Edits to an antibody Fv against a Chondromyces CSD domain-containing protein

Target, a CSD domain-containing protein from Chondromyces: MATGTVFYFSKDKGMGVIKQDGDDAQVRVLAADIEEPETKHLITGQKVEFEVSAGAEALRALNVRVV

Starting heavy chain (HC) and light chain (LC) variable domains, each numbered sequentially: VH: EVQLLESGGGLVQPGGSLRLSCAASGFTFGEYYMSWVRQAPGKGLEWVSAISPDGSSTYYADSVKGRFTISRDNSKNTLYLQMNSLRAEDTAVYYCARGSDIDFLQIFLWGRGTLVTVSS VL: QSVLTQPPSVSAAPGQKVTISCSGSSSNGGLFFVSWYQQLPGTAPKLLIYDNNMRPSGIPDRFSGSKSGTSATLGITGLQTGDEADYYCGTYDFGTDSLVFGGGTKLTVL

Computed backbone of the complex, before any changes:
């Protein structure tokens, strides 16, 4: 389980960037991977918990929750 | 064994049209975002267009919007670029380019390119 | 519209180290997922670095990438004459939903 801050999210494209806590790594977040039941978008500055995809060339946040 | 092979380039007059093709082999074509990137002679790289794995989303640089159409046929492992209303500034080598399975932000595989010359 | 600035050229002797800078502003105040590409004379580009500092399989560790704020750097150590090429940085512009490349840097190995 990882934590980070939403750096940017585009509602129109359903994609954004999380700045991961600790190492400041940039991780992609997709609307489909957001766990919020009513919304499939995030807002810059939100704190999130997530899992990082294993073995992928591009790192991706899964099961993303606002905390 | 993994390859992207472009074809369809050539000489065309301004206002004309060309269709570029890119044959993919050695990987599961339908899982990836694909792009076209061009390079004018003696110049740098310019991203032109991208398409999602299933073809449902397309993206264009402002310089080609309304004139170029990207498409794909996953049953034939082929990417296309229809170029209409060609201008002299469209003269370039056009590269077929593979992104990742989740976006087109970075290019992981490049073709050899095909030259398009737009000249009177 | 983002602009990525690279020096037009750099040079160093065989065995030396060189760095190539990539500076820019994006609509969102930073560089995202910086990539670096090598283009040998007369050939297609090849990916050297993705996600700011990751090397794809087959790229030797004498190539390295780093990013800080609005600046990114490609480092090349142990220079070889075969490293003579043009080098391009790339990033995503969330404001225009486009992939943006730097203007390129010609590396000469003297």
């Amino acid at each position: 389980m990882a934590t980070g801050t939403v750096f940017y999210f585009s509602k129109d494209k359903g994609m954004g960037v999380i700045k991961q806590d600790g190492d400041d790594a940039q991780v992609r977040v997709l609307a489909a991977d957001i766990e919020e039941p009513e919304t499939k978008h995030l807002i810059t500055g939100q704190k999130v918990e997530f899992e990082v995809s294993a073995g992928a060339e591009a790192l991706r946040a899964l099961n993303v929750r606002v905390v | 064994e993994v390859q992207l092979l472009e074809s369809g380039g050539g000489l065309v007059q301004p206002g004309g049209s060309l269709r570029l093709s890119c044959a993919a082999s050695g990987f599961t074509f339908g899982e990836y975002y694909m792009s076209w990137v061009r390079q004018a002679p003696g110049k740098g790289l310019e991203w032109v267009s991208a398409i999602s794995p299933d073809g449902s989303s397309t993206y264009y640089a402002d310089s080609v919007k309304g004139r170029f159409t990207i498409s794909r046929d996953n049953s034939k492992n082929t990417l296309y670029l229809q170029m209409n209303s060609l201008r002299a500034e469209d003269t370039a080598v056009y590269y077929c380019a593979r992104g990742s399975d989740i976006d087109f932000l970075q290019i992981f595989l490049w073709g050899r390119g095909t030259l398009v010359t737009v000249s009177s | 519209q983002s602009v990525l600035t690279q020096p037009p050229s750099v040079s160093a002797a065989p065995g030396q180290k060189v760095t190539i800078s990539c500076s820019g502003s994006s609509s969102n105040g930073g560089l995202f997922f910086v990539s670096w590409y090598q283009q040998l004379p007369g050939t297609a580009p090849k990916l050297l670095i993705y996600d700011n500092n990751m090397r794809p399989s087959g790229i030797p560790d004498r190539f390295s990438g780093s990013k800080s704020g609005t600046s990114a750097t490609l480092g090349i150590t142990g220079l070889q004459t075969g490293d003579e090429a043009d080098y391009y940085c790339g990033t995503y512009d969330f404001g225009t939903d486009s992939l943006v490349f730097g203007g390129g840097t010609k590396l000469t190995v003297l």

All structures and effects described here were computed, not measured in experiments.

1. The first design combined HC S100N with LC F33S and D97P. HC Ser100 had grazed target Ala58, and LC Asp97 had formed a salt bridge with target Lys13. LC Phe33 had covered the target's strand residues Val17, Gln26, Val27 and Arg28, hydrogen bonding to Gln26 through its backbone. The combination was predicted to be highly damaging. No reliable binding mode emerged, and no single edit could be blamed.

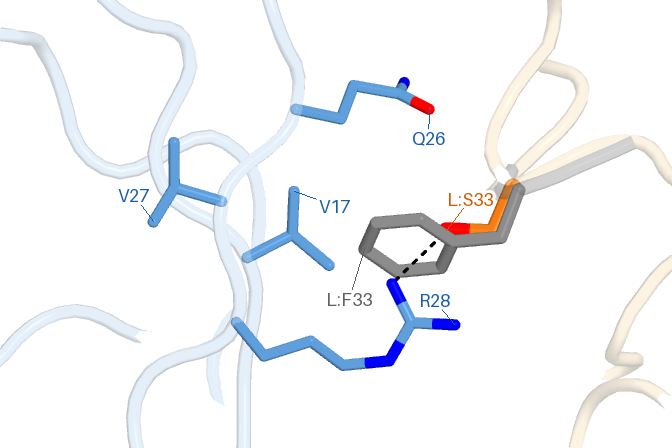
LC F33S near target Val17, Gln26, Val27 and Arg28, with the old side chain gray, the new one orange and the target blue. In every panel, a dashed line is a polar contact in that particular model; a bond that most other predictions lack is treated as absent in the text.

2. LC F94A shortened a CDR-L3 residue that had rested against target Tyr8, Met15 and Val17. It was predicted to be deleterious. Alanine retained only Tyr8, and HC Leu105 also lost its hold on target Met15. A methyl group was probably too small to cover this hydrophobic patch.

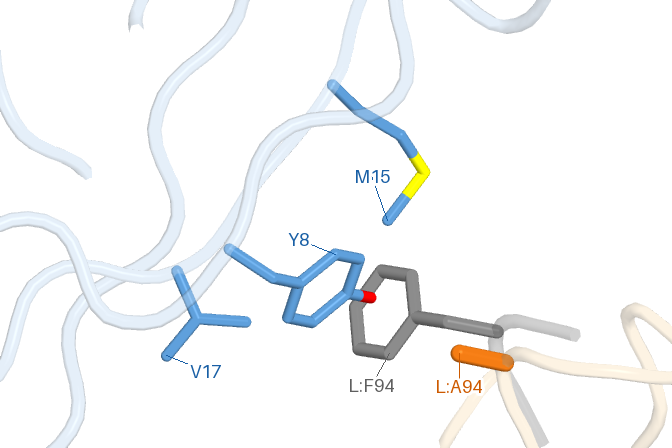
LC F94A with target Tyr8, Met15 and Val17.

3. LC F33N, made alone, replaced the CDR-L1 ring lying across target Val17 and Gln26 to Arg28. This edit was expected to hurt severely. The complex could no longer be placed with confidence, suggesting that a small polar amide could not replace the broad aromatic surface.

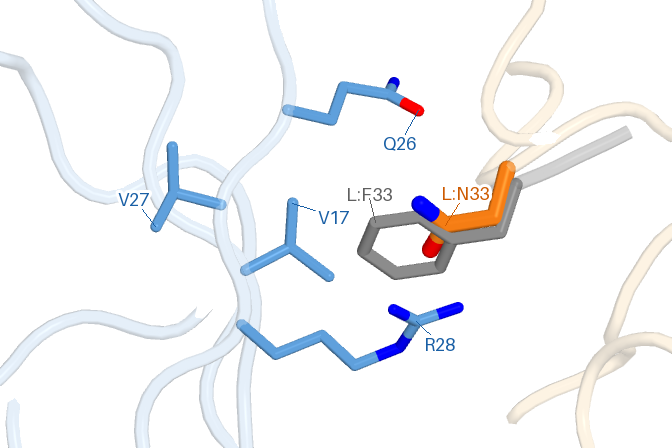
LC F33N with target Val17, Gln26, Val27 and Arg28.

4. LC L31N altered a CDR-L1 residue whose backbone had hydrogen bonded to target Gln26. The predicted effect was deleterious. Asn31 made no lasting target contact. Since asparagine offers the same backbone groups, the leucine side chain may have helped hold the loop in position.

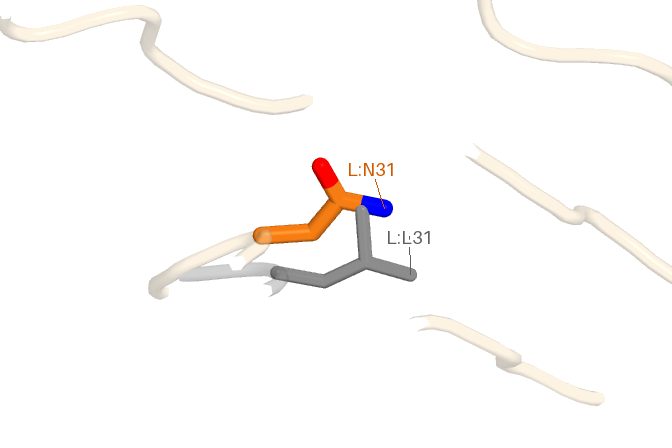
LC L31N, with no target residue near enough to show.

5. LC Y50W enlarged a framework residue that had leaned on target Glu57. The edit was predicted to be beneficial, and this design became the current lead. Trp50 spanned target Ala56, Glu57 and Ala58, although contact loosened between HC Leu105 and target Met15 and between LC Phe33 and target Val27. The larger indole probably covered this loop and the adjoining strand more fully.

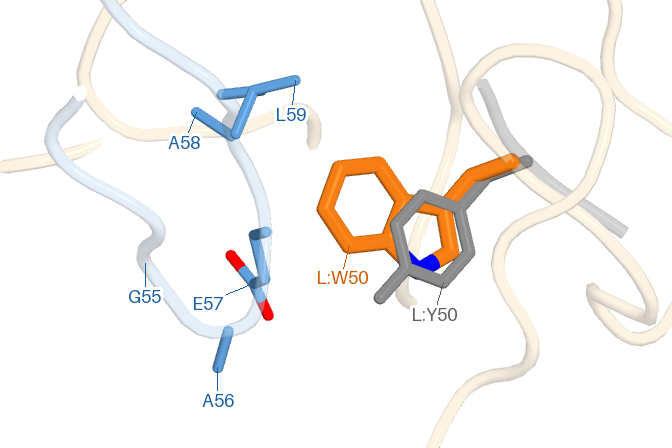
LC Y50W with target Gly55 through Leu59.

6. HC Y32R and L105A were combined with LC L31F. HC Tyr32 had brushed target Glu57, HC Leu105 had lightly touched target Met15 and Arg28, and LC Leu31 had supplied its backbone bond to target Gln26. Together the edits were expected to hurt. Arg32 gained a salt bridge to Glu57, but Ala105 only grazed Arg28 and Phe31 lost the Gln26 bond. That loss echoed design 4 and may have outweighed the new charge pair.

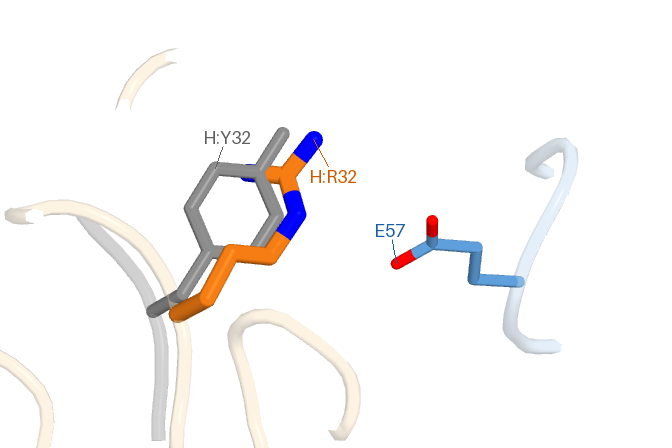
HC Y32R with target Glu57.

7. This design carried HC S100G and F108V with LC F94D. HC Ser100 had skimmed target Glu57, HC Phe108 had pressed against it, and LC Phe94 had covered target Tyr8 and Val17. The set was predicted to be strongly deleterious. Both HC positions still reached Glu57, but Asp94 kept only Tyr8, while LC Phe32 lost target Val17 and LC Trp50 lost target Ala56. A carboxylate probably suited the hydrophobic patch poorly, though its effect was not isolated.

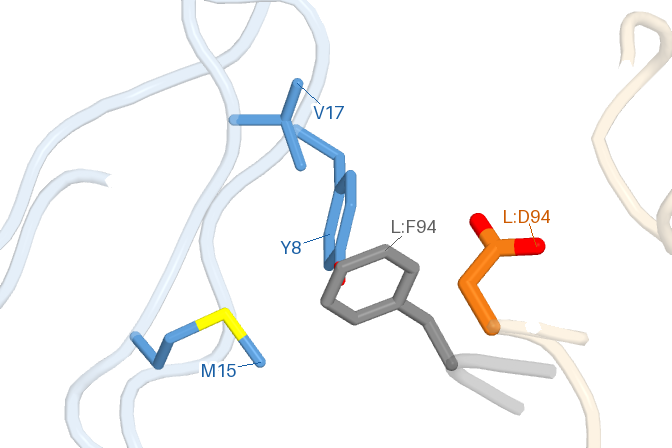
LC F94D with target Tyr8, Met15 and Val17.

8. HC I107F changed a CDR-H3 residue with no persistent target contact. It was predicted to be neutral, and the current lead was retained. Phenylalanine did not engage the target either, so its extra bulk apparently added nothing to the interface.

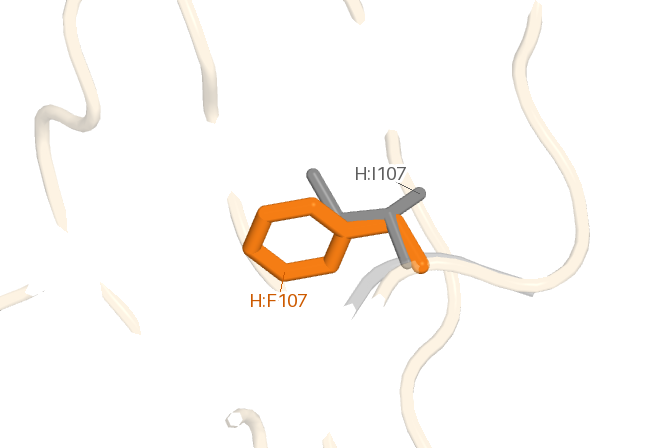
HC I107F, with no target residue within drawing range.

9. LC N28T replaced a CDR-L1 residue that had only glanced target Phe7 in the current lead. The prediction was that it would be tolerated without clear gain, and it was not carried forward. Thr28 settled against target Tyr8, while HC Tyr59 lost target Lys13 and HC Ile102 lost target Leu30. These changes may have offset one another.

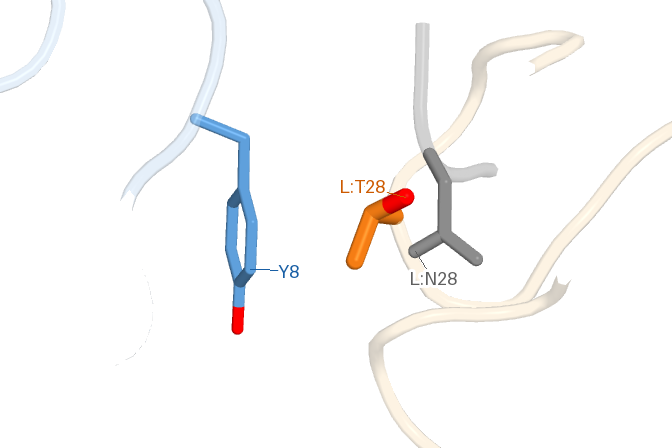
LC N28T with target Tyr8.

10. LC F32P, F33K and D97G were introduced together. Phe32 had contacted target Phe7 and Val17, Phe33 had lain on target Val17, Gln26 and Arg28, and Asp97 had paired with target Lys13. The design was predicted to be severely damaging. It yielded no dependable complex, like the earlier designs lacking Phe33. That loss alone might have sufficed, although another ring and a salt bridge were also removed.

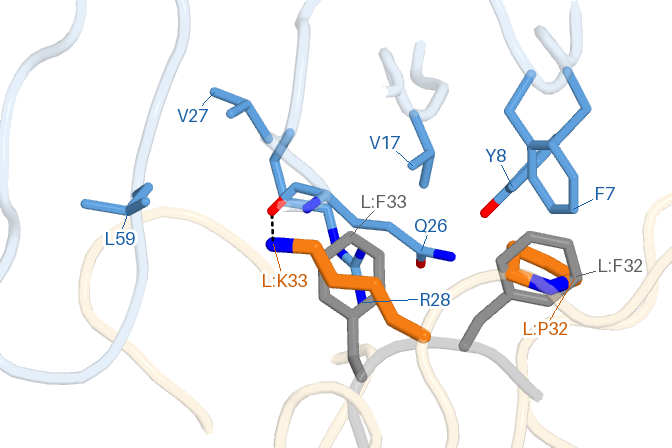
LC F33K and F32P with target Phe7, Tyr8, Val17, Gln26, Val27, Arg28 and Leu59.

11. HC Y59I accompanied LC G29L and D51R. HC Tyr59 had rested on target Lys13, LC Gly29 had made no stable contact, and LC Asp51 had formed a salt bridge with target Arg28. These edits were expected to hurt greatly. The binding mode became uncertain. Repulsion between Arg51 and target Arg28 was a plausible cause, but a loop disturbed by losing glycine could also have contributed.

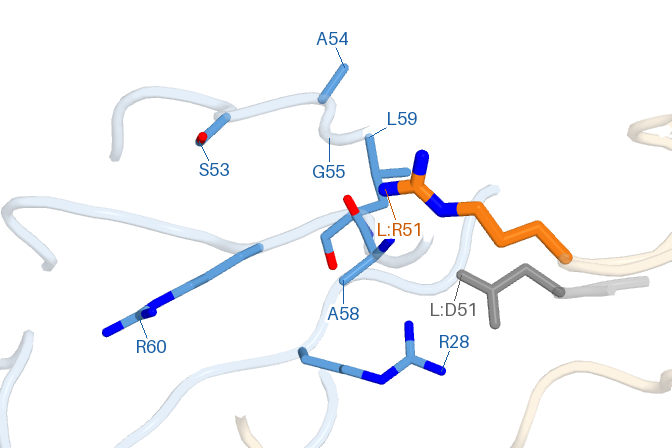
LC D51R, overlaid on the earlier design's pose, with target Arg28, Ser53, Ala54, Gly55, Ala58, Leu59 and Arg60.

12. HC Y59G, S100N and L105F were tested together. Tyr59 had contacted target Lys13, while Ser100 had been in marginal contact with target Glu57, and Leu105 with target Met15 and Arg28. The combination was predicted to be advantageous and became the current lead. Gly59 left the interface, Phe105 lay against Met15, and Asn100 both nestled against Glu57 and hydrogen bonded to its backbone. Either gain could have contributed. The presence of S100N here suggested that design 1 had suffered mainly from its LC edits.

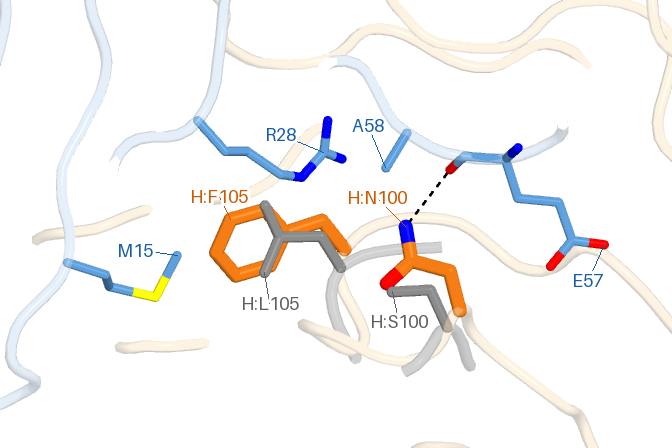
HC S100N and L105F with target Met15, Arg28, Glu57 and Ala58.

13. HC F105D exchanged the newly introduced ring on target Met15 for a carboxylate. This was expected to help, and the design became the current lead. Asp105 formed a salt bridge with target Arg28. HC Asp103 gave up its packing against Arg28 but kept that salt bridge and added one to target Lys13, against which LC Asp97 no longer packed. LC Phe33 regained target Val27, and LC Trp50 reached target Leu59. Charge pairing apparently served position 105 better than hydrophobic contact.

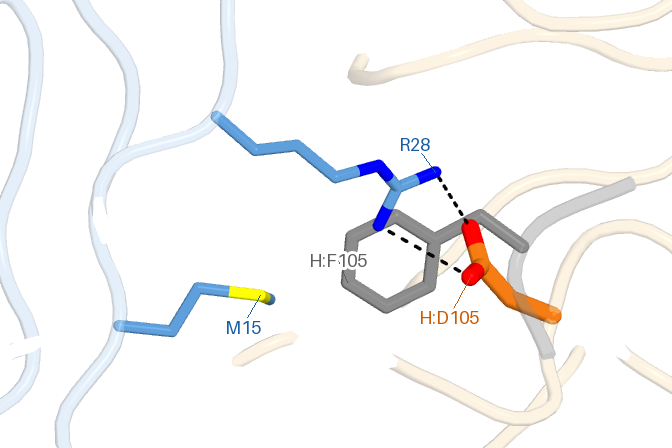
HC F105D with target Met15 and Arg28.

14. HC D103A and F104L were combined with LC D51S. HC Asp103 had bridged target Lys13 and Arg28 and touched Met15, HC Phe104 had grazed Lys13, and LC Asp51 had paired with Arg28. A strongly deleterious effect was predicted. Ala103 kept only Met15, Leu104 lost contact, and Ser51 merely brushed target Gln26 and Leu59. LC Tyr92 and Phe94 also lost contacts. Removing both carboxylates from the basic patch was the likeliest explanation, though neither was tested alone.

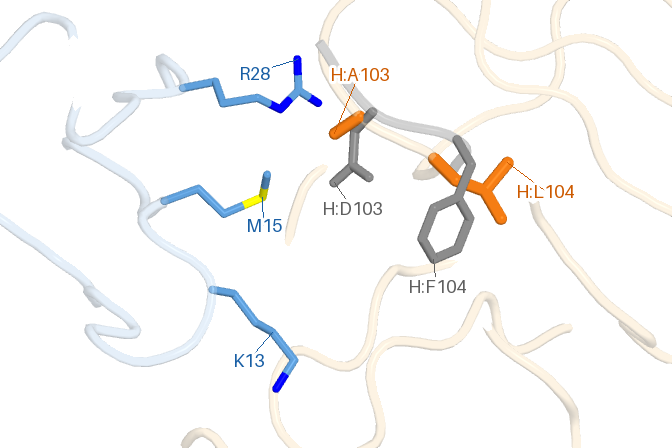
HC D103A and F104L with target Lys13, Met15 and Arg28.

15. HC Q106R and F108V were joined by LC L31V. HC Gln106 had lightly touched target Arg28, HC Phe108 had rested on target Glu57, and LC Leu31 had bonded to target Gln26. The outcome was predicted to be very damaging. Arg106 contacted Glu57 and hydrogen bonded to its backbone, but HC Asn100 lost those same interactions, and both valines lost their target contacts. LC Lys67 gained a bond to Gln26. The gains seemed mostly to replace existing contacts without covering the losses.

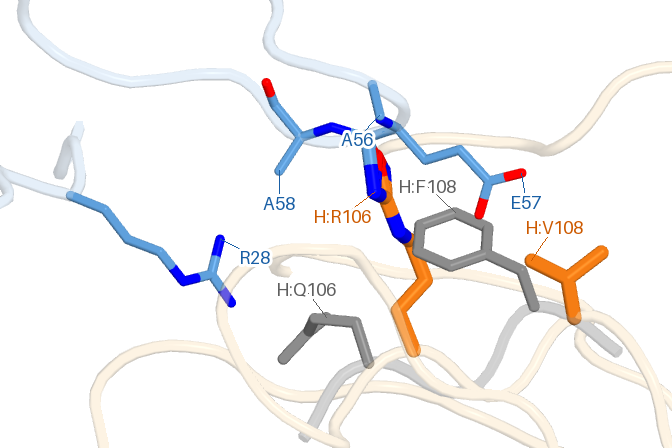
HC Q106R and F108V with target Arg28, Ala56, Glu57 and Ala58.

Design 13 was the best overall, carrying HC Y59G, S100N and L105D with LC Y50W. Its interface was modelled with confidence, and it was predicted to be far more favorable than the start.

Final sequences: VH: EVQLLESGGGLVQPGGSLRLSCAASGFTFGEYYMSWVRQAPGKGLEWVSAISPDGSSTGYADSVKGRFTISRDNSKNTLYLQMNSLRAEDTAVYYCARGNDIDFDQIFLWGRGTLVTVSS VL: QSVLTQPPSVSAAPGQKVTISCSGSSSNGGLFFVSWYQQLPGTAPKLLIWDNNMRPSGIPDRFSGSKSGTSATLGITGLQTGDEADYYCGTYDFGTDSLVFGGGTKLTVL

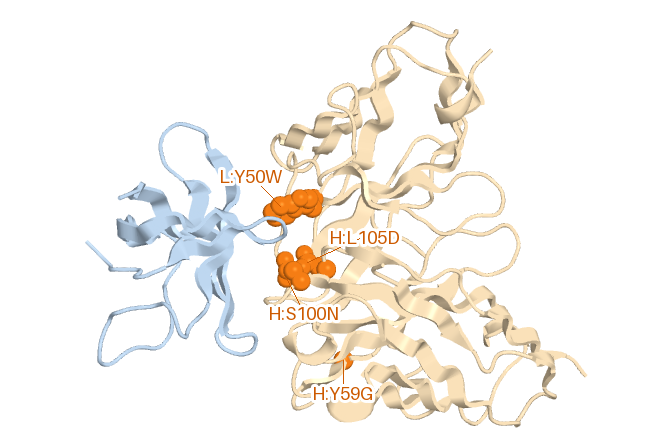
The final complex, with the target pale blue, the binder pale orange and side chains that differ from the start as orange spheres.

The predictions favored aromatic side chains over the target's exposed strands. LC Phe33 on Val17 and Gln26 to Arg28, and LC Phe94 on Tyr8, Met15 and Val17, had the support of single edits, while LC Phe32 covered the neighboring Phe7. Target Lys13 and Arg28 were best met by carboxylates at HC 103 and 105 and LC 51 and 97, although only position 105 was tested alone. Beside them, HC Ile102 provided nonpolar contact with target Arg28, Leu30, Ala58 and Arg60.

Around target Ala56 to Leu59, the predictions favored a large indole at LC 50. In the best design, target Glu57 also received a backbone hydrogen bond from HC Asn100, a ring from HC Phe108 and a salt bridge from HC Arg98. Leucine was preferred at LC 31, where every replacement lost the backbone bond to target Gln26. The predictions argued against small or polar residues at LC 33 and 94, against removing or reversing the negative charges facing target Arg28, and against trading established contacts for an isolated new bond.